The starting design is a 78-residue helical minibinder, modelled against a flavin reductase domain-containing protein from Pseudomonadota. It meets the target with its second, third and fourth helices and two loops.

Target sequence: MSTPVTSQEFRGALALLTGAVTLITTDGPAGRAGFTASAVCSVSDDPPTVLVCMRSAAPSNPLFRRNAVLCVNVLTPAQRPLAAAFADPQLGQTQRFTHGLWDTLSSGAPALHDALINLDCQVVDTHVIGTHDVCICRVQGVRVRPEDEALAYFNRAYHHLSADSRLT

Starting design: STAEELLGMSPEEQEEEIRRMAALFEDDDSAEGAEAGRQILEFLERLAEQKGLSEDEYYRAFAEADDSYLGVFRNIMS

Predicted complex (target, then binder):
């Protein structure tokens, strides 16, 4: 029998798994919250569905559960300061939302006005797995900015992708 | 359980222990931190029940706490 994978081994490996950088935002009966995430994945194109992972024990998790709506705001490289702010545990939700310009699509969840992508979602199911919730999100609105740069997270650092980084 | 132990403490002791456990939770590197977060949420839920908060009052305590366990605790206690 092999030894179990340690959390340290797993986190070290996952640091090399490149991801898009997003802000996950909600508002509604329980109030406004948001956090920086890269654990977003396409699930289905019919119906249009993504999943979002968030820490089950985060103080903002009850707000997401009560509101049952969220927006996935995919960031550009110019928006790296927003990614840093929404990941800073020393910044409360009021302070976080002073950064950036926010409107809404149909759910009422804050949508970052100049994000690369906004995916406006209803949360239709939630599964608790270990330390995280896997939120199954039905996409009911999409807004895309005409932009050819993307913000990535790789090896514990932010990177940008542009036309100049194309390999083909 | 840790939530039961917290319920038995004075408010001053509860606040200090929440501060310690919240700092552990903010450390992404530890299973101990994840467990601390779970125990704080269980404690806060049971504390709110003891105080007779409605479901809406409970969620308002989180909404007004600005992403802070200590803030939630203080809102429940006030």
């Amino acid at each position: 029998m092999s030894t179990p994978v340690t959390s340290q081994e797993f986190r070290g490996a996952l640091a090399l798994l490149t991801g898009a950088v997003t802000l996950i935002t909600t508002d509604g009966p329980a109030g406004r919250a948001g956090f920086t995430a890269s654990a977003v994945c396409s699930v289905s194109d019919d119906p249009p569905t993504v999943l979002v992972c968030m820490r089950s024990a985060a103080p903002s998790n009850p707000l997401f559960r009560r509101n049952a709506v969220l927006c996935v705001n995919v960031l550009t490289p110019a928006q790296r300061p927003l990614a840093a702010a929404f990941a800073d545990p020393q910044l409360g939700q009021t302070q976080r939302f002073t950064h950036g310009l926010w409107d809404t699509l149909s759910s009422g969840a804050p949508a970052l006005h100049d994000a690369l992508i906004n995916l406006d979602c209803q949360v239709v199911d939630t599964h608790v797995i270990g330390t995280h919730d896997v939120c199954i999100c039905r996409v009911q609105g999409v807004r895309v900015r005409p932009e050819d740069e993307a913000l990535a997270y790789f090896n514990r650092a932010y990177h940008h992708l542009s036309a100049d980084s194309r390999l083909t | 359980s840790t939530a039961e132990e917290l319920l038995g403490m004075s408010p001053e002791e509860q606040e200090e222990e929440i501060r310690r456990m919240a700092a552990l939770f903010e450390d992404d590197d530890s299973a101990e931190g994840a467990e601390a977060g779970r125990q704080i949420l269980e404690f806060l839920e049971r504390l709110a029940e003891q105080k007779g908060l409605s479901e809406d009052e409970y969620y308002r305590a989180f909404a007004e706490a600005d992403d802070s366990y200590l803030g939630v605790f203080r809102n429940i206690m006030s």

All structures and outcomes here are model predictions, so experiments could tell a different story.

On the binder's helix 2, Phe25 lies against target Arg55, Ala57 and Ala58, while nearby Asp28 and Asp29 pair with target Arg55 and Arg11. Helix 3 adds small hydrophobic contacts. Helix 4 sets Tyr59 and Phe62 against target Pro62, with Glu55 and Asp56 bridging to target Arg66. The following loop reaches target Pro59 and the stretch from Gly92 to Arg96. Each mutant is made from, and compared with, the best design so far, called the parent.

The first mutant combines D28S and A63S, and the calculation rates it about level with the parent. Ser28 gives up the salt bridge to target Arg55, while Ser63 on helix 4 only grazes target Ala30, Gly31 and Leu63, as alanine did. That bridge seems dispensable here. Neither change is kept.

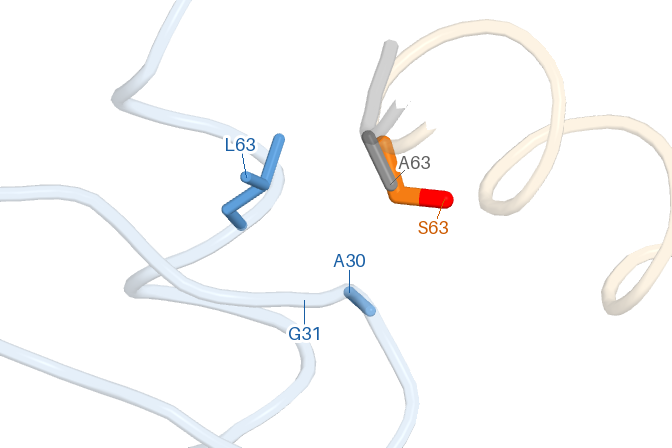
A63S beside target Ala30, Gly31 and Leu63, with the old side chain gray, the new one orange and target residues blue. These views use one predicted model apiece and draw its polar contacts as dashes; the discussion ignores those that don't recur across predictions.

Y59W with D67H brings a large predicted loss. In the parent, Tyr59 rests on target Pro62 and Arg66, and loop residue Asp67 hydrogen-bonds to target Gln93 and pairs with Arg96. The mutant cannot be placed reliably, so the larger ring and the missing charge are both only suspects.

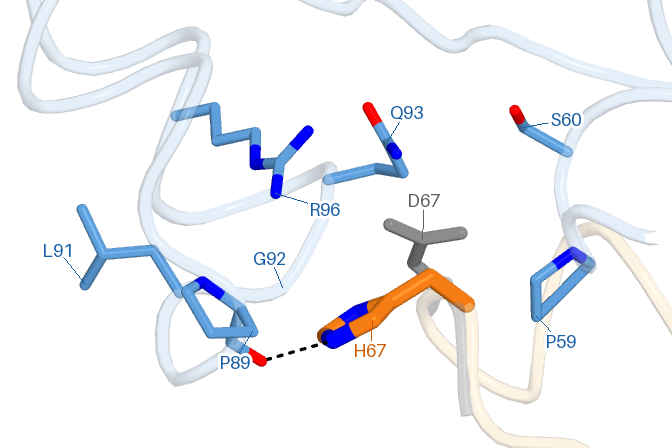
D67H among target Pro59, Gln93 and Arg96.

D29Y plus Y69V, one change in each contacting loop, underperforms in silico. Tyr29 trades the bonds to target Arg11 for contact with His132. Val69 loses tyrosine's hydrogen bond to the target's Ala57 backbone and hardly reaches Pro59. The binder shifts, making some new contacts but pulling Phe25 off target Arg55 and Ala58, which may account for the cost.

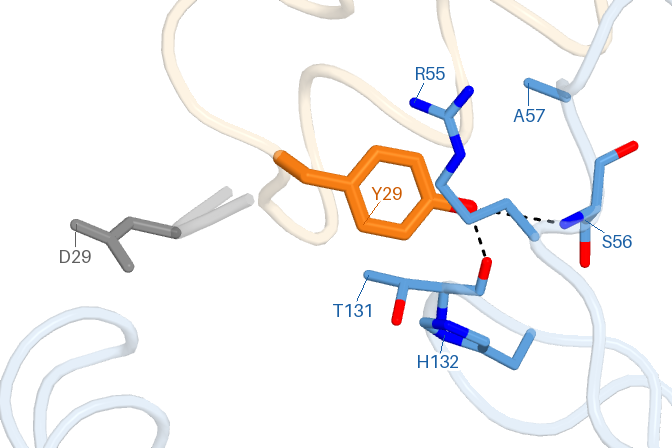
D29Y near target Arg55, Thr131 and His132, with the old binder laid onto the new pose.

The pair D29Q and A63W is disfavored by the calculation. Gln29 keeps the backbone hydrogen bond to target Arg11 but, being neutral, cannot form the salt bridge. Trp63 reaches target Gly31 and Arg32, yet the added surface contact does not make a better design.

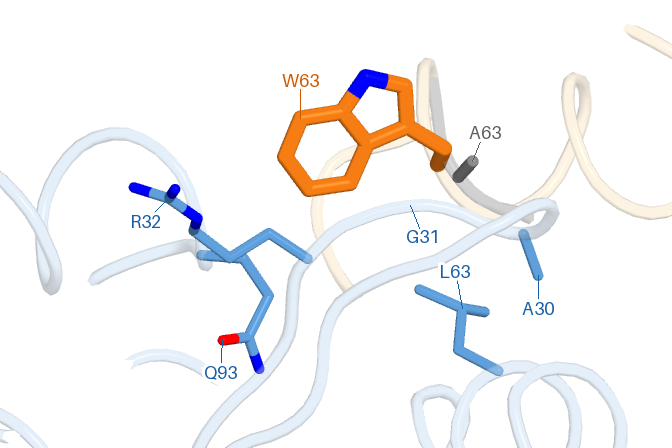
A63W next to target Ala30, Gly31 and Arg32.

D28P together with D66R is computed to be strongly unfavorable, and no dependable binding position emerges. Proline could disturb helix 2. Asp66, in the loop after helix 4, had hydrogen-bonded to the backbone of target Gln93 and Thr94, a job that a long, positive arginine is unlikely to take over.

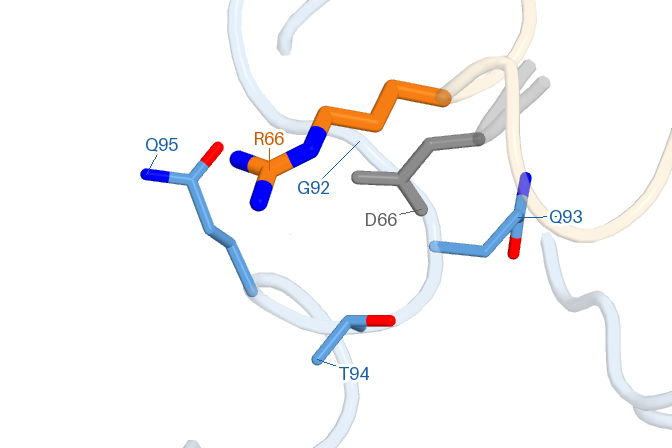
D66R beside target Gly92, Gln93 and Thr94.

With D56S, Y59Q and S68E, the result is a predicted loss. In the loop, Glu68 gains contact with target Pro59 and Pro89 and a salt bridge to Arg96. On helix 4, however, Ser56 drops its bridge to target Arg66, and Gln59 leaves target Pro62 and Arg66 for Ala30. A loosened helix may outweigh what the loop gains.

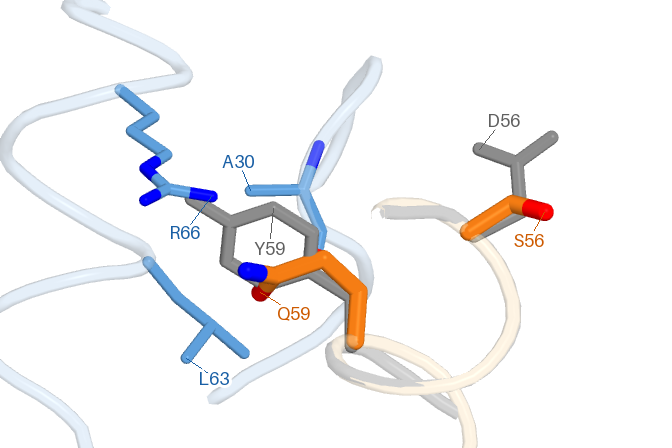
Y59Q and D56S near target Ala30, Leu63 and Arg66, with the old binder overlaid on the new pose.

F25D and Y69R together underperform badly in silico. Both replace an aromatic ring with a charge, where the parent covers the target's nonpolar Ala57, Ala58 and Pro59. That patch offers a charge little in return for shedding water, a plausible reason why the model finds no convincing complex.

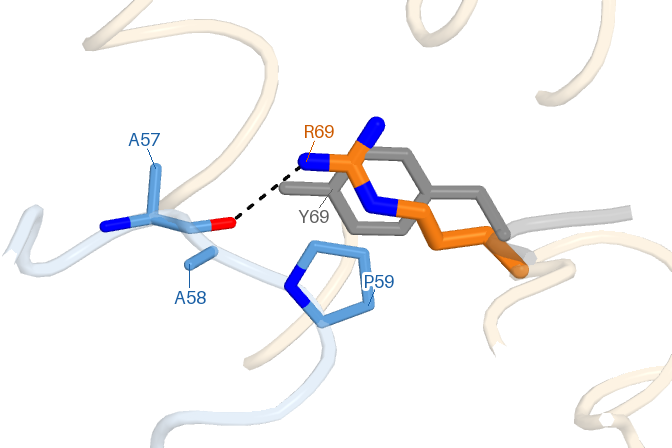
Y69R alongside target Ala57, Ala58 and Pro59.

The next mutant carries E26R, E55D and S68V and is computed to be unfavorable. Arg26 on helix 2 newly reaches target Pro89, and Val68 stays as peripheral as serine was. Asp55, one carbon shorter than glutamate, loses the salt bridge to target Arg66, suggesting that reach matters as well as charge.

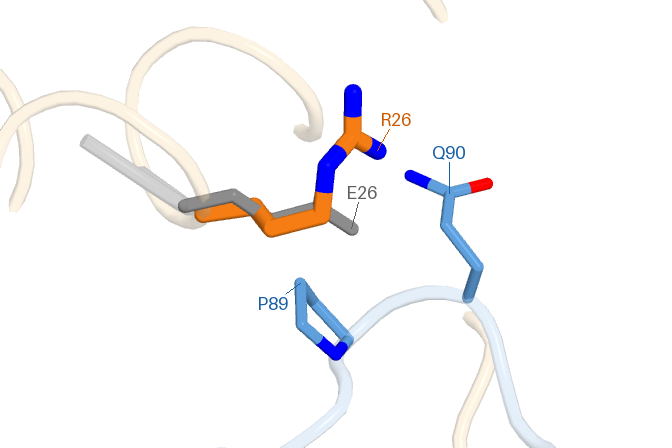
E26R near target Pro89 and Gln90.

Combining F25E with D29R is heavily disfavored by the calculation. The binder's placement becomes uncertain, leaving only the old contacts to reason from. Glu25 removes the ring that covered target Ala57 and Ala58, and Arg29 puts a positive charge where an acid had paired with target Arg11.

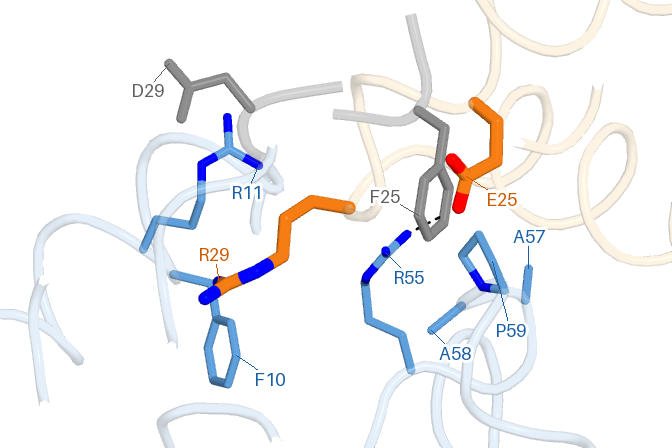
F25E and D29R with target Arg11, Arg55, Ala57 and Ala58.

L41I, Y59H and D67N leave the prediction essentially unchanged. Ile41 on helix 3 lets go of target Ala57, His59 keeps target Arg66 but not Pro62, and Asn67 holds target Gln93 without the bridge to Arg96. The contacts do not explain why these losses cost so little. The starting design remains the parent.

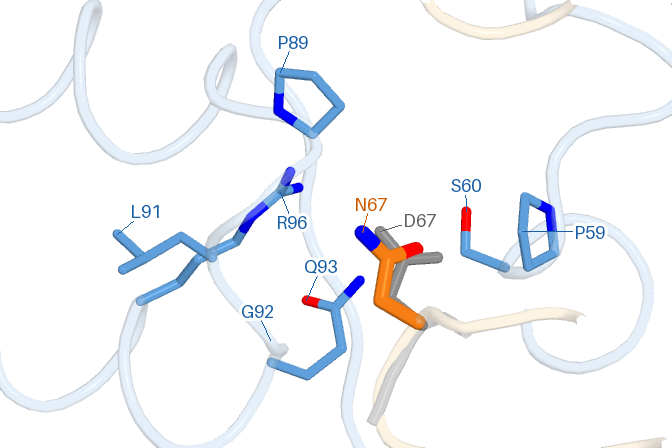
D67N amid target Pro89, Gln93 and Arg96.

E26Y paired with A63S outperforms the parent in silico. Glu26 had no lasting contact, whereas Tyr26 lies against target Pro89, and aromatic faces generally suit proline rings. Ser63 now settles on target Ala30, and binder Asp29 on target Arg55. A63S was earlier part of a neutral pair, which points toward the tyrosine without proving it. Both changes pass into the new parent.

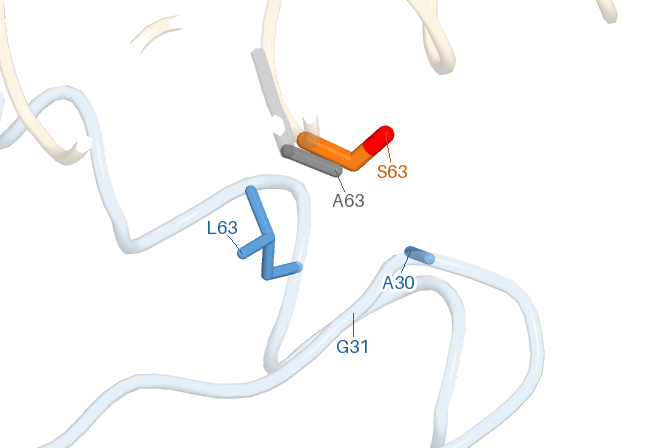
A63S with target Ala30, Gly31 and Leu63.

A3L, F25A and D28E produce a large predicted loss. Leu3 on helix 1 is away from the interface, and Glu28 gains contact with target Arg55. Ala25, though, keeps none of phenylalanine's contacts with target Arg55, Ala57 and Ala58, and binder Asp29 also loses that arginine. The missing ring is the likeliest cause.

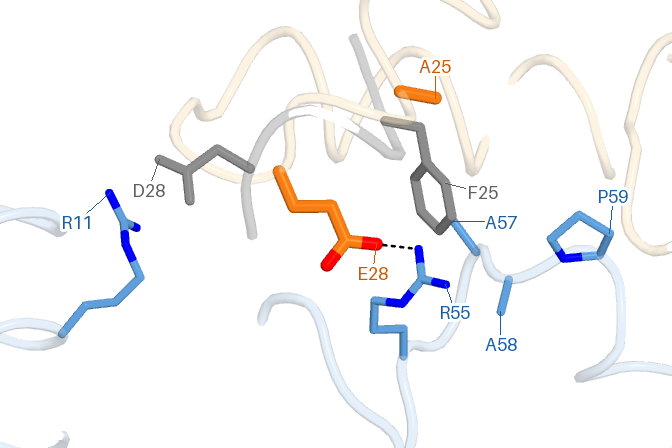
F25A and D28E near target Arg11, Arg55 and Ala57.

The calculation strongly disfavors the trio F25E, S63R and D67G, and yields no trustworthy pose. Besides swapping the Phe25 ring for a charge, it puts a bulky residue where Ser63 met target Ala30. Glycine also removes the Asp67 side chain that engaged target Ser60, Gln93 and Arg96. Any of these could contribute.

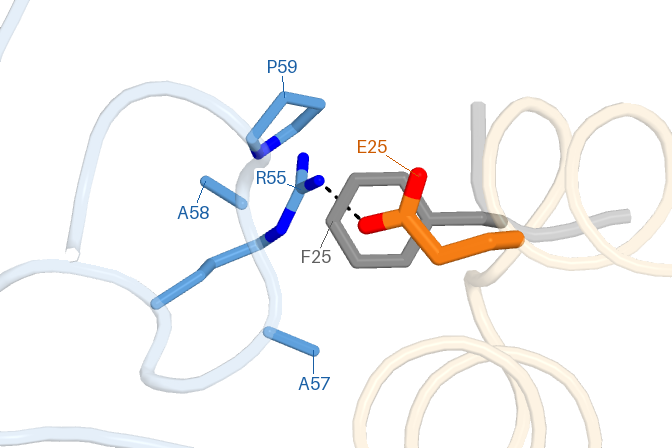
F25E beside target Arg55, Ala57, Ala58 and Pro59.

F25Y with D56L underperforms by a wide margin in silico. Tyr25 still lies on target Arg55 and Ala57 and hydrogen-bonds to the Ala58 backbone, but its own backbone bond to Arg55 is gone. Leu56 cannot pair with target Arg66, and binder Asp67 loses its hydrogen bond to target Gln93. The two changes' shares cannot be separated.

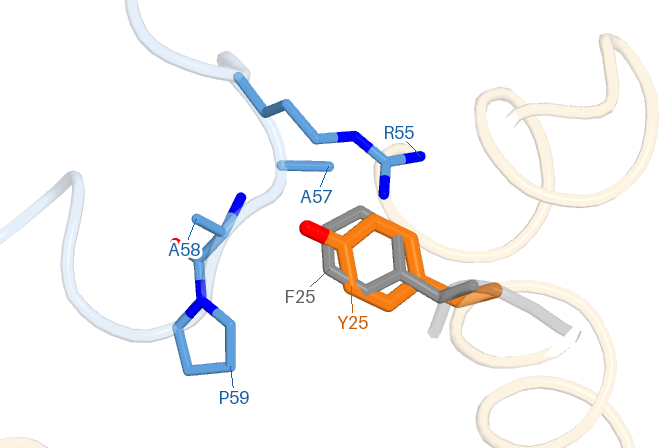
F25Y against target Arg55, Ala57 and Ala58.

For A34E and S68Q, the outcome is a predicted gain. On helix 3, Glu34 keeps alanine's contact with target Thr131 and adds a salt bridge to Arg55. Where Ser68 only brushed target Pro59, Gln68 nestles against Pro59 and Pro89 and hydrogen-bonds to target Gln93 and the backbones of Pro89 and Leu91. Both longer side chains appear to reach partners the short ones could not, and both are carried forward.

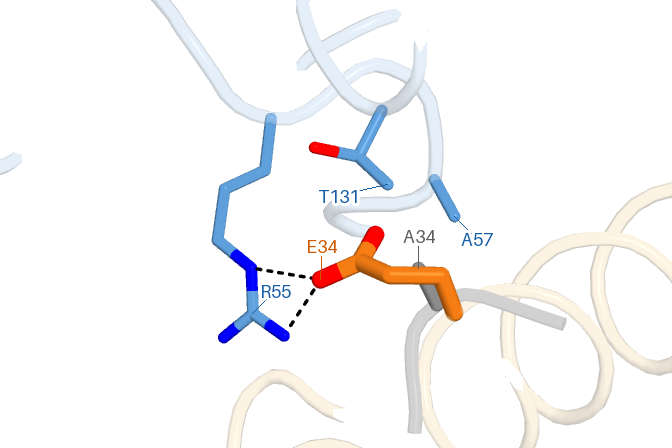
A34E near target Arg55, Ala57 and Thr131.

Y26W, D29K and Y69F are together computed to be favorable. The broader Trp26 ring spans target Pro59 as well as Pro89. Lys29 abandons the salt bridge to target Arg11, and Phe69 stays on target Pro59 without tyrosine's hydrogen bond to Ala57. Better coverage of the prolines, along with new contacts from loop residues 66 to 68, may outweigh those polar losses. This mutant becomes the parent.

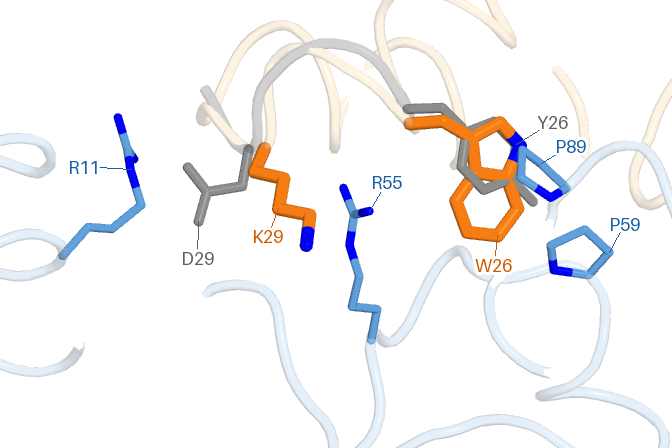
Y26W and D29K with target Arg11, Arg55, Pro59 and Pro89.

F25Y, W26Y and Q68E give a predicted loss. Tyr25 adds hydrogen bonds to target Arg55 and Ala58, but the smaller Tyr26 no longer reaches target Pro59. Glu68 gains a salt bridge to target Arg96 while losing the hydrogen bonds to Leu91 and Gln93, perhaps because it lacks glutamine's donor group.

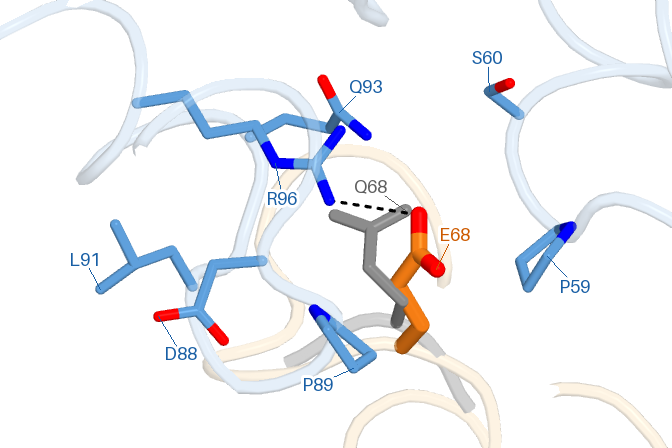
Q68E among target Pro89, Leu91, Gln93 and Arg96.

A mutant with F25V, K29R and D66Y is sharply disfavored by the calculation, with no reliable docking to inspect. Val25 is probably too small to cover phenylalanine's patch, and Tyr66 may crowd the spot where the loop's backbone bonds to target Gly92. Arg29 retains the charge of a lysine that made little contact.

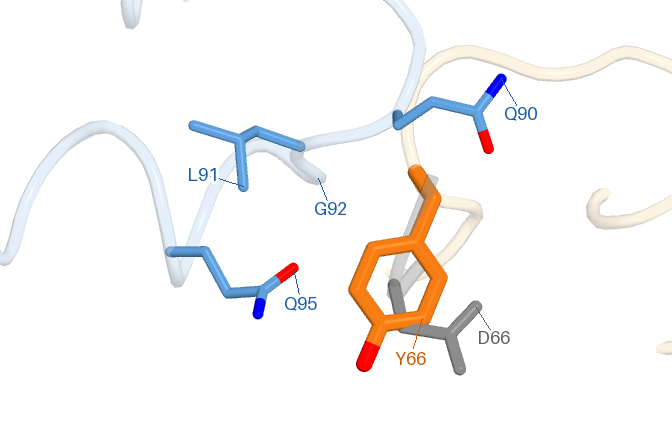
D66Y near target Gln90, Leu91, Gly92 and Gln95.

The best design overall is therefore the parent made by Y26W, D29K and Y69F. It differs from the start by E26W, D29K, A34E, A63S, S68Q and Y69F, far outperforms it in silico, and has a confidently predicted interface.

Final design: STAEELLGMSPEEQEEEIRRMAALFWDDKSAEGEEAGRQILEFLERLAEQKGLSEDEYYRAFSEADDQFLGVFRNIMS

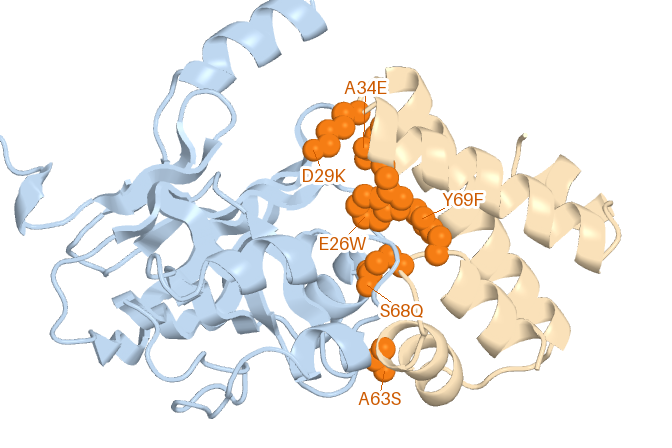
The final complex, with the target pale blue, the binder pale orange and side chains that differ from the start as orange spheres.

Against this target, the predictions favor aromatic rings over its alanine- and proline-bearing loops. That means binder Phe25 on target Arg55, Ala57 and Ala58, Trp26 across target Pro59 and Pro89, and Phe69 on target Pro59. Every mutant that replaces Phe25 loses ground, even with tyrosine, although each carries other changes too. On helix 4, Tyr59 and Phe62 cover the region around target Pro62 and Leu63, and only small residues at binder position 63 appear in favored designs.

Around those rings, the predictions favor polar side chains with enough reach: glutamates at binder positions 34 and 55 for target Arg55 and Arg66, and a glutamine at 68 to hydrogen-bond into the target's Pro89 to Gln93 stretch. The best design also retains Asp66 and Asp67, though asparagine at 67 is tolerated in one combination.

They argue against charged or small residues at binder position 25, bulky ones at 63 or 66, and changes that break helix 4's salt bridges to target Arg66. Other bridges seem expendable, including the one from binder position 29 to target Arg11, and a new salt bridge does not guarantee a predicted gain when packing or hydrogen bonds are lost alongside it.